# Side-chain replacements in a minibinder for a DUF427 domain-containing protein

This site on a DUF427 domain-containing protein from Didymodactylos carnosus poses a problem of mixed chemistry. Prolines, isoleucines and a tyrosine lie among charged and polar residues, largely in loops, so a binder must cover nonpolar surface without stranding polar groups. The starting design is a helical minibinder of 86 residues.

Target sequence: MDCKQGLLFISALLMAAYCYPQKKNQQFQDETTDKIIPSSKEWKATWNNQIIARSKNTIIVEGNTYFPPESVQMEYLKSTDYHTTCKWKGVASYYSLIVDDKENENAAWYYPEPKPEATIIKHYVAFYKGISVEEEN

Starting binder sequence: SQAERYLEVIAEIRKLAAKGKPELALKILLYLIQHMEHAKEARQEAMQKHGSLSLDVYYDVAELEEIEKQAQKILEILEEQIAANQ

In silico complex, binder last:
């Protein structure tokens, strides 16, 4: 079963079959073959005019940018009881964002006890639900 | 710390190898090696650009070097395990 988080950012008709396909260039053309792509590019997550996370040490998994916990402004995050399950990553736990008394419920997720293949993103945080996630430069 | 997270990945790789799953262990090891290379790049860029390190790019150099040595030894073991299975 595909991970729900990635599908929620993409158009509804392609969500389930298209969790993370990304057309690769090359006369070799094909499906995405790498699930986990470390990045040294700087990424930034912004919501309600506040930088929530910024890092040059993110990992991209199925099109979602995962931020190391040290790069996340945890004062804006509140743990919730909402959980989802990804077949190969395990059980995701969620945070709501609270910025200037505005709340974005369950808008961030992380894996506190990932399955083996996803161990490298343990505690990394990803964002959706209108949070801007942009590569800088 | 990032070093602690890398060591947890190493521990998981060792468990998979011990359970007779060297191909999955190798896949995860290659992700780890690539991540460590990117972390070194990010640290170098931060020092060149800002002359200082933020927490997300910081690591203790000796700790990372030791983790890289462990990763290299595990890589050799896994390659032998996989070759023996062919």
């Amino acid at each position: 079963m595909d991970c729900k988080q990635g599908l929620l950012f993409i158009s509804a008709l392609l969500m389930a079959a298209y969790c993370y396909p990304q057309k690769k260039n090359q006369q070799f053309q094909d499906e995405t073959t790498d699930k986990i792509i470390p990045s040294s590019k700087e990424w930034k997550a912004t919501w309600n005019n506040q930088i929530i996370a910024r890092s040059k040490n993110t990992i991209i998994v199925e099109g979602n940018t995962y931020f190391p916990p040290e790069s996340v402004q945890m004062e804006y995050l509140k743990s919730t009881d909402y959980h989802t399950t990804c077949k190969w990553k395990g059980v995701a736990s969620y945070y709501s964002l609270i910025v200037d008394d505005k709340e974005n419920e369950n808008a961030a997720w992380y894996y506190p006890e990932p399955k083996p293949e996803a161990t490298i993103i343990k505690h990394y945080v990803a964002f959706y639900k209108g949070i801007s996630v942009e590569e800088e430069n | 710390s990032q070093a602690e997270r890398y060591l947890e990945v190493i521990a998981e790789i060792r468990k998979l190898a011990a359970k007779g799953k060297p191909e999955l262990a190798l896949k995860i090891l290659l992700y780890l090696i690539q991540h460590m290379e990117h972390a070194k790049e990010a640290r170098q860029e931060a020092m060149q650009k800002h002359g200082s390190l933020s927490l997300d790019v910081y690591y203790d150099v000796a700790e990372l070097e030791e983790i890289e040595k462990q990763a290299q030894k595990i890589l050799e073991i896994l390659e032998e395990q996989i070759a023996a299975n062919q």

All structures and binding outcomes here come from computation, not experiment. Each design is made from, and compared with, the parent sequence, meaning the best so far. Replacements are always in the binder.

## The target's P116–E117 loop and the binder's third helix

E12A/A39R is predicted to weaken binding sharply. In the parent sequence, binder E12 rests against target P116, while binder A39 only grazes target N57. Alanine may give up useful contact and arginine may crowd the interface, but the variant has no reliable bound structure to tell these apart.

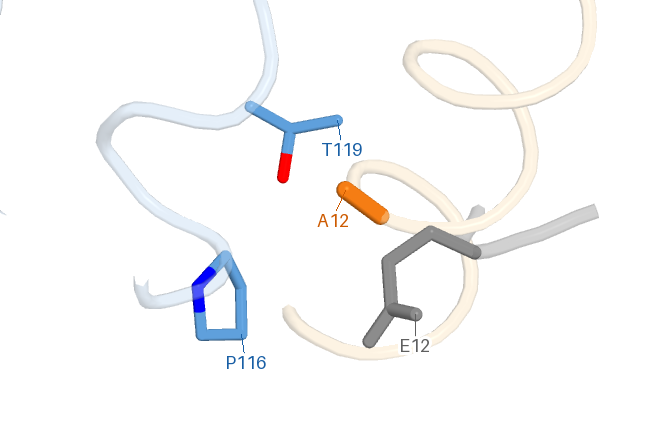
E12A near target P116 and T119, with the old side chain gray, the new one orange and target residues blue. Each close-up shows one of several predicted models, with close polar atoms joined by dashes; the discussion ignores those that don't recur across predictions.

S1E/K27D/I28L comes out far behind in the prediction. Of the original residues, only I28 makes a firm contact, with target E117. The variant cannot be placed with confidence. Its added negative charge may be unwelcome near target E70 and E117, though the change in shape at position 28 could also matter.

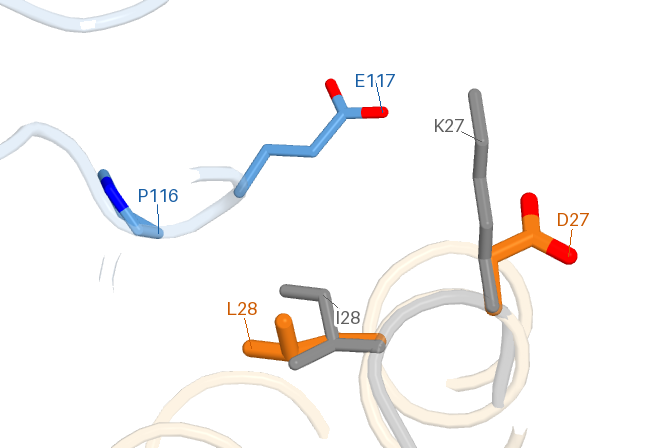
K27D/I28L overlaid on the parent pose, with target P116 and E117.

Y59E is predicted to strengthen binding and becomes the parent sequence. Neither side chain at this third-helix position touches the target steadily. Elsewhere, binder H35 gains contact with target N57, while binder Q2 and D56 lose hydrogen bonds and binder I28 leaves target E117. These contacts do not explain the gain, which is presumably indirect.

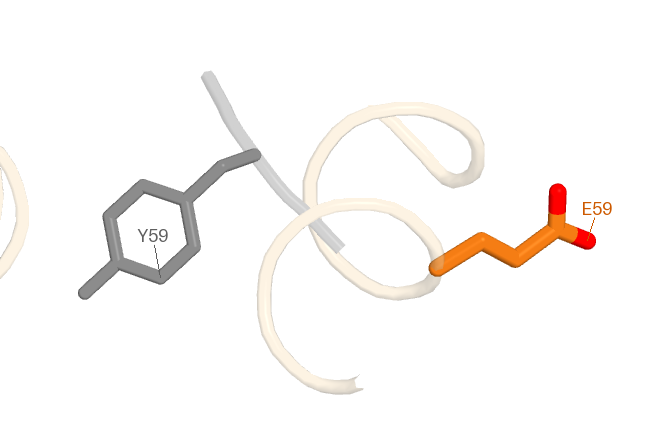
Y59E with the old binder overlaid on the new pose; no target residue is near enough to be drawn.

## The second helix across target I36 and P38

With Q34Y/H35R, the modelled interaction gets much weaker. Both original second-helix residues lie against target P38, and binder H35 also contacts target N57 and I59 and hydrogen-bonds to Y124. No dependable complex emerges. A long, charged arginine may fit poorly in place of the compact ring, although the tyrosine could share the blame.

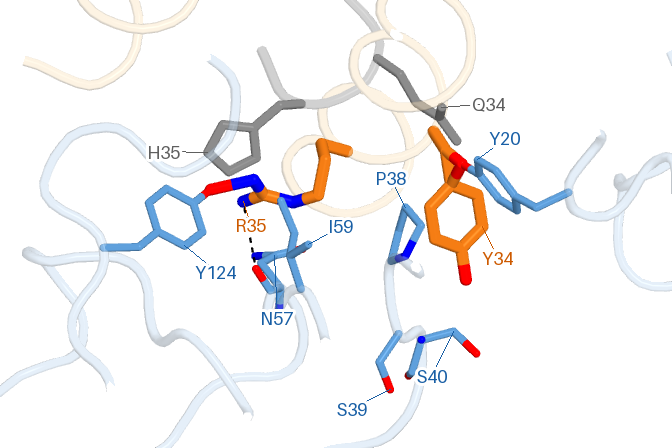
Q34Y/H35R with target P38, N57, I59 and Y124.

Y31V/Q34W is expected to be a much weaker binder. Binder V31 keeps the tyrosine's contact with target I36 but loses its contact and backbone hydrogen bond with target T33, while binder W34 stays on target P38. The binder shifts, gaining contacts with target T33, E117 and I120 elsewhere as its H35 leaves target N57. The small valine and bulky tryptophan may together seat the helix less well.

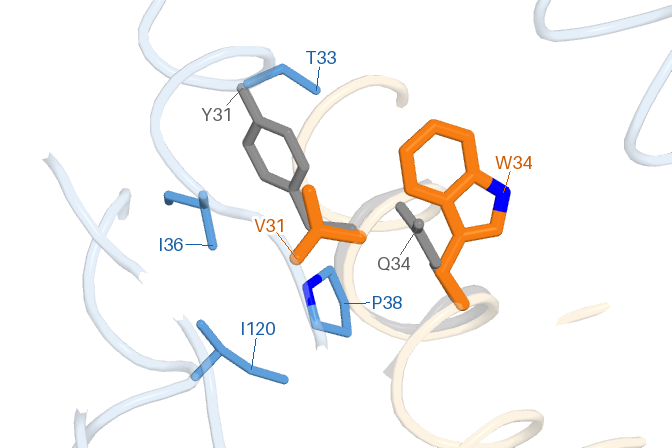
Y31V/Q34W with target T33, I36, P38 and I120, the old binder overlaid on the new pose.

## Target K122, K56 and the surface around Y124

E8F is predicted to be very harmful. Binder E8, on the first helix, lies along target K122 and forms a salt bridge with it. Phenylalanine cannot pair with that charge, and the variant's placement becomes uncertain. Since this replacement stands alone, it suggests that the acidic group matters.

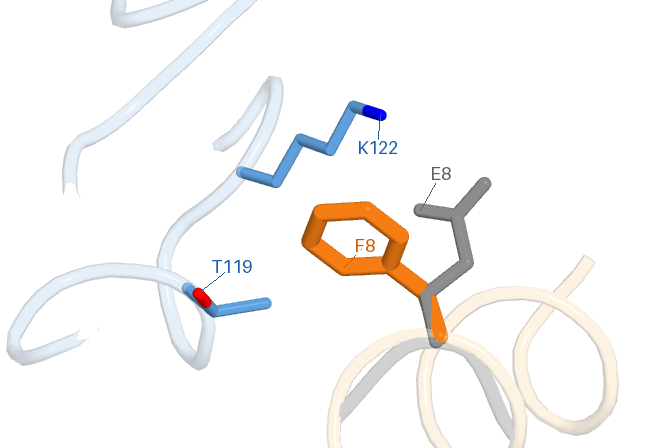
E8F overlaid on the parent pose, with target T119 and K122.

L30F/A42L also falls far behind in the prediction. Binder L30 has no lasting target contact, whereas binder A42 sits against target K56. Leucine may be too large for that spot, or phenylalanine may disturb the binder itself; without a trustworthy complex, both remain possible.

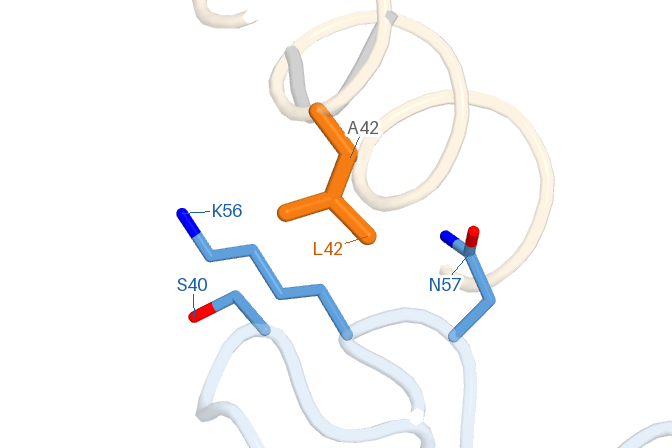
A42L overlaid on the parent pose, with target S40, K56 and N57.

R5Y/V9Y/Y31K is predicted to weaken binding greatly. In the parent sequence, binder R5 forms a salt bridge with target E70 and covers P69 and Y124. Binder V9 meets target T119 and I120, and binder Y31 meets target T33 and I36. The variant, which has no clear binding position, removes a charge pair, adds bulk and puts a charge beside nonpolar surface all at once.

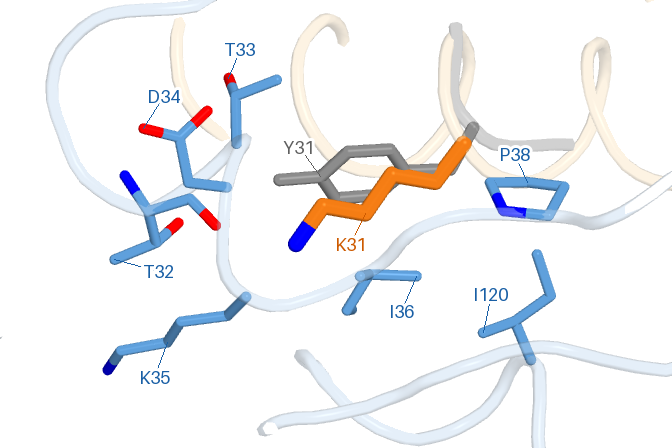
Y31K overlaid on the parent pose, with target T33, I36, P38 and I120.

## The target surface from F28 to I59

Q2K/K27N/Y31L comes out ahead in the prediction and is carried forward. Binder K2, like the glutamine before it, only brushes the target. Binder N27 hydrogen-bonds to target T33 and the backbone of F28, residues that the lysine scarcely reached. Binder L31 gives up target T33 but spans I36 and P38.

Binder H35 also gains hydrogen bonds to target N57 and contact with Y124, while binder E8 and V9 lose some packing. Plausibly, asparagine takes over the tyrosine's polar role and leucine suits the nonpolar patch, but no replacement is isolated.

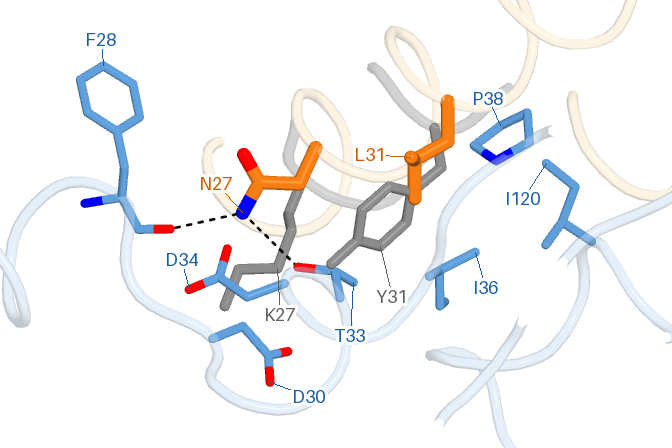
K27N/Y31L with target F28, T33, I36 and P38.

For E8G/L31F/E41D, the modelled interaction is far weaker. Glycine removes the salt bridge to target K122 and tends to destabilize helices, while phenylalanine replaces the leucine on target I36 and P38. Binder E41 had only a marginal contact with target S40. The arrangement is unresolved, so the loss cannot be pinned on the aromatic ring.

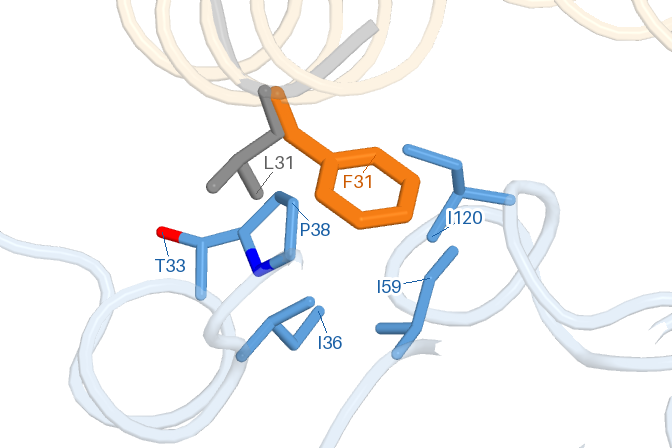
L31F overlaid on the parent pose, with target I36, P38 and I120.

L31Q is predicted to weaken binding severely. Glutamine is close to leucine in size, but would bring a polar amide to target I36 and P38, and no convincing complex forms in the model. This single replacement suggests that the patch needs a largely nonpolar partner.

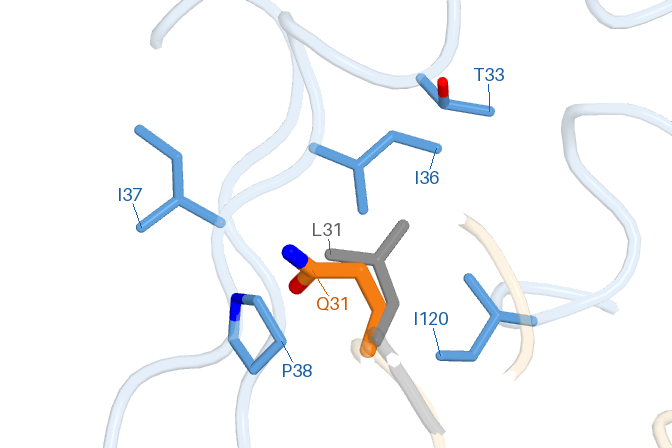
L31Q overlaid on the parent pose, with target T33, I36 and P38.

Y6M/H35W is expected to be a far weaker binder. Binder Y6 only skims target N57, but binder H35 nestles among target P38, N57, I59 and Y124, hydrogen-bonding to N57 and Y124. Tryptophan is probably too large to reproduce this, though the variant's structure is uncertain and methionine may contribute.

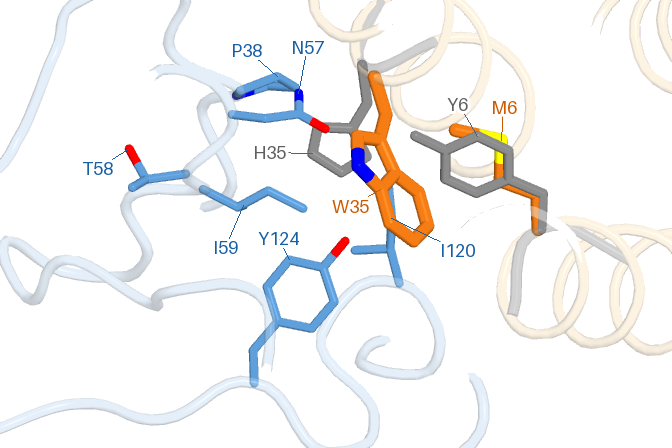
Y6M/H35W overlaid on the parent pose, with target P38, N57, I59 and Y124.

L16F/L31I/H35N lands well behind in the prediction. Binder F16 adds target E117 to the leucine's contact with P116, and binder I31 adds target I120 to I36 and P38. Binder N35 keeps target P38 and I59 but loses N57 and Y124, including the hydrogen bonds. The binder shifts, its R5 leaving target Y124 and its L24 leaving target E117. The added nonpolar contacts apparently cannot offset these losses.

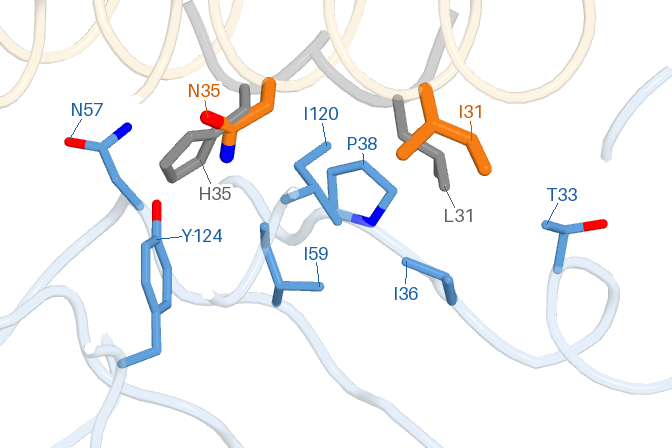
L31I/H35N with target I36, P38, N57, I59 and Y124.

V9I/L31K is predicted to be highly harmful. Isoleucine enlarges the side chain facing target T119, and lysine replaces the leucine on target I36 and P38. The model settles on no reliable complex. Burying a charge there is a likely cost, consistent with L31Q.

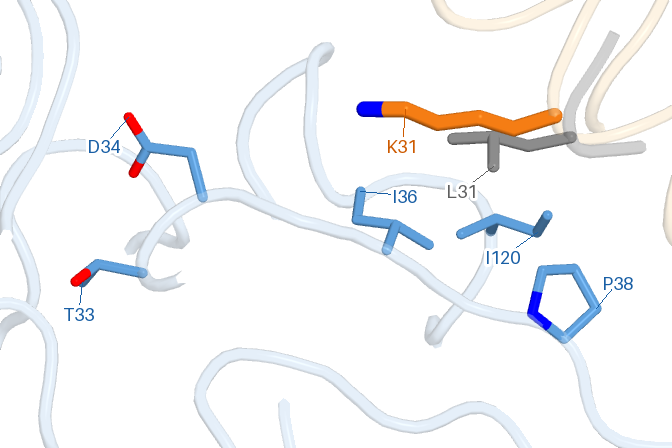
L31K with target T33, I36, P38 and I120.

With L26F/Q34M/E45Q, the modelled interaction weakens greatly. In the parent sequence, binder L26 touches target F28, binder Q34 touches target P38, and binder E45 forms a salt bridge with target K56. Neutral glutamine cannot keep that charge pair, but the variant's position is too uncertain to separate the effects.

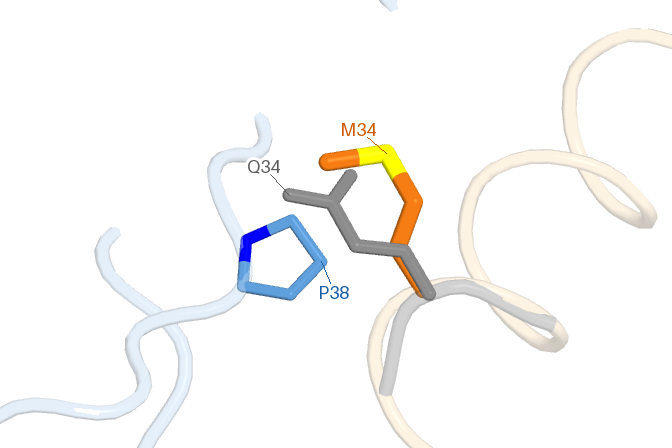
Q34M overlaid on the parent pose, with target P38.

## The first helix, from target E70 to the P116 loop

R5M is predicted to weaken binding markedly. Binder R5 covers target P69 and Y124 and forms a salt bridge with E70. Methionine offers a long nonpolar chain but no comparable polar group, and the binder loses its well-defined placement. Nonpolar contact alone seems insufficient here.

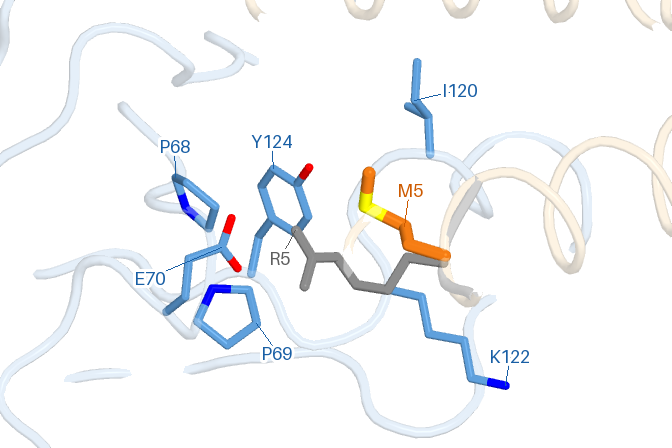
R5M overlaid on the parent pose, with target P69, E70 and Y124.

E12D/L24W/E45I is expected to bind much more weakly. Aspartate shortens the side chain that reaches target P116 and T119, tryptophan adds bulk beside target E117, and isoleucine removes the salt bridge to target K56. With no dependable structure, any of these could be responsible.

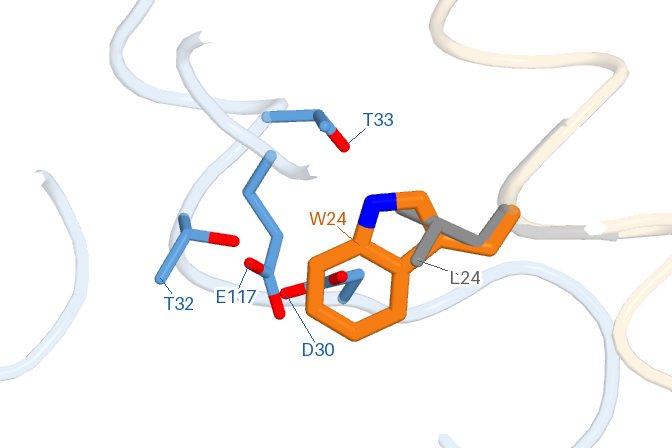
L24W overlaid on the parent pose, with target D30, T33 and E117.

K2R/R5H is predicted to strengthen binding and is kept. Binder R2 forms a salt bridge with target E70, which the lysine hardly reached, and both contacts and hydrogen-bonds to Y124. Binder H5 gives up target E70 and P69, stays against Y124, and gains contact and a backbone hydrogen bond with I120. The binder shifts, and its E8 again lies along target K122. Unlike R5M, this pair supplies another partner for target E70 and keeps position 5 polar, which may explain the difference.

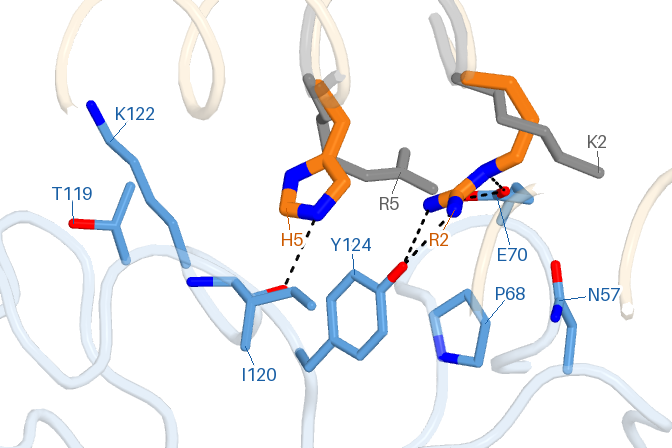
K2R/R5H with target E70, I120, K122 and Y124.

## The complex as a whole

The best design combines Y59E, Q2K/K27N/Y31L and K2R/R5H, leaving arginine at position 2. It comes out far ahead of the starting design in the prediction, with a confidently modelled interface.

Final binder sequence: SRAEHYLEVIAEIRKLAAKGKPELALNILLLLIQHMEHAKEARQEAMQKHGSLSLDVYEDVAELEEIEKQAQKILEILEEQIAANQ

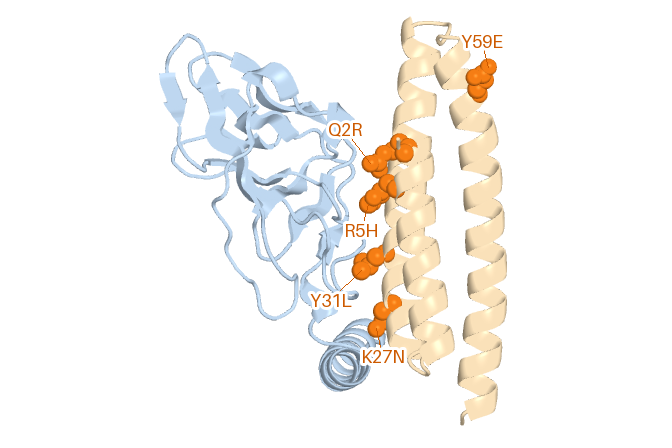
The final complex, with the target pale blue, the binder pale orange and side chains that differ from the start as orange spheres.

## What the target asks of a binder

On the binder's second helix, the predictions favor leucine at position 31, against target I36 and P38, and histidine at 35, among target P38, N57, I59 and Y124. They also favor keeping N27 by target T33, Q34 by target P38, a small A42 and an acidic E45 by target K56, though these were only changed in combination. Glutamate at 59 is favored without any steady target contact.

On the first helix, the predictions favor glutamate at position 8 for target K122 and a nearby arginine for target E70, best placed at position 2 alongside histidine at 5. Binder V9, E12 and L16 cover target P116 and T119.

The predictions argue against glutamine or lysine at 31, replacing H35, and leaving target E70 or K122 without a charged partner. Every design that introduces phenylalanine, tyrosine or tryptophan falls far behind, usually alongside other replacements, so close fit and polar pairing appear to count for more than added bulk.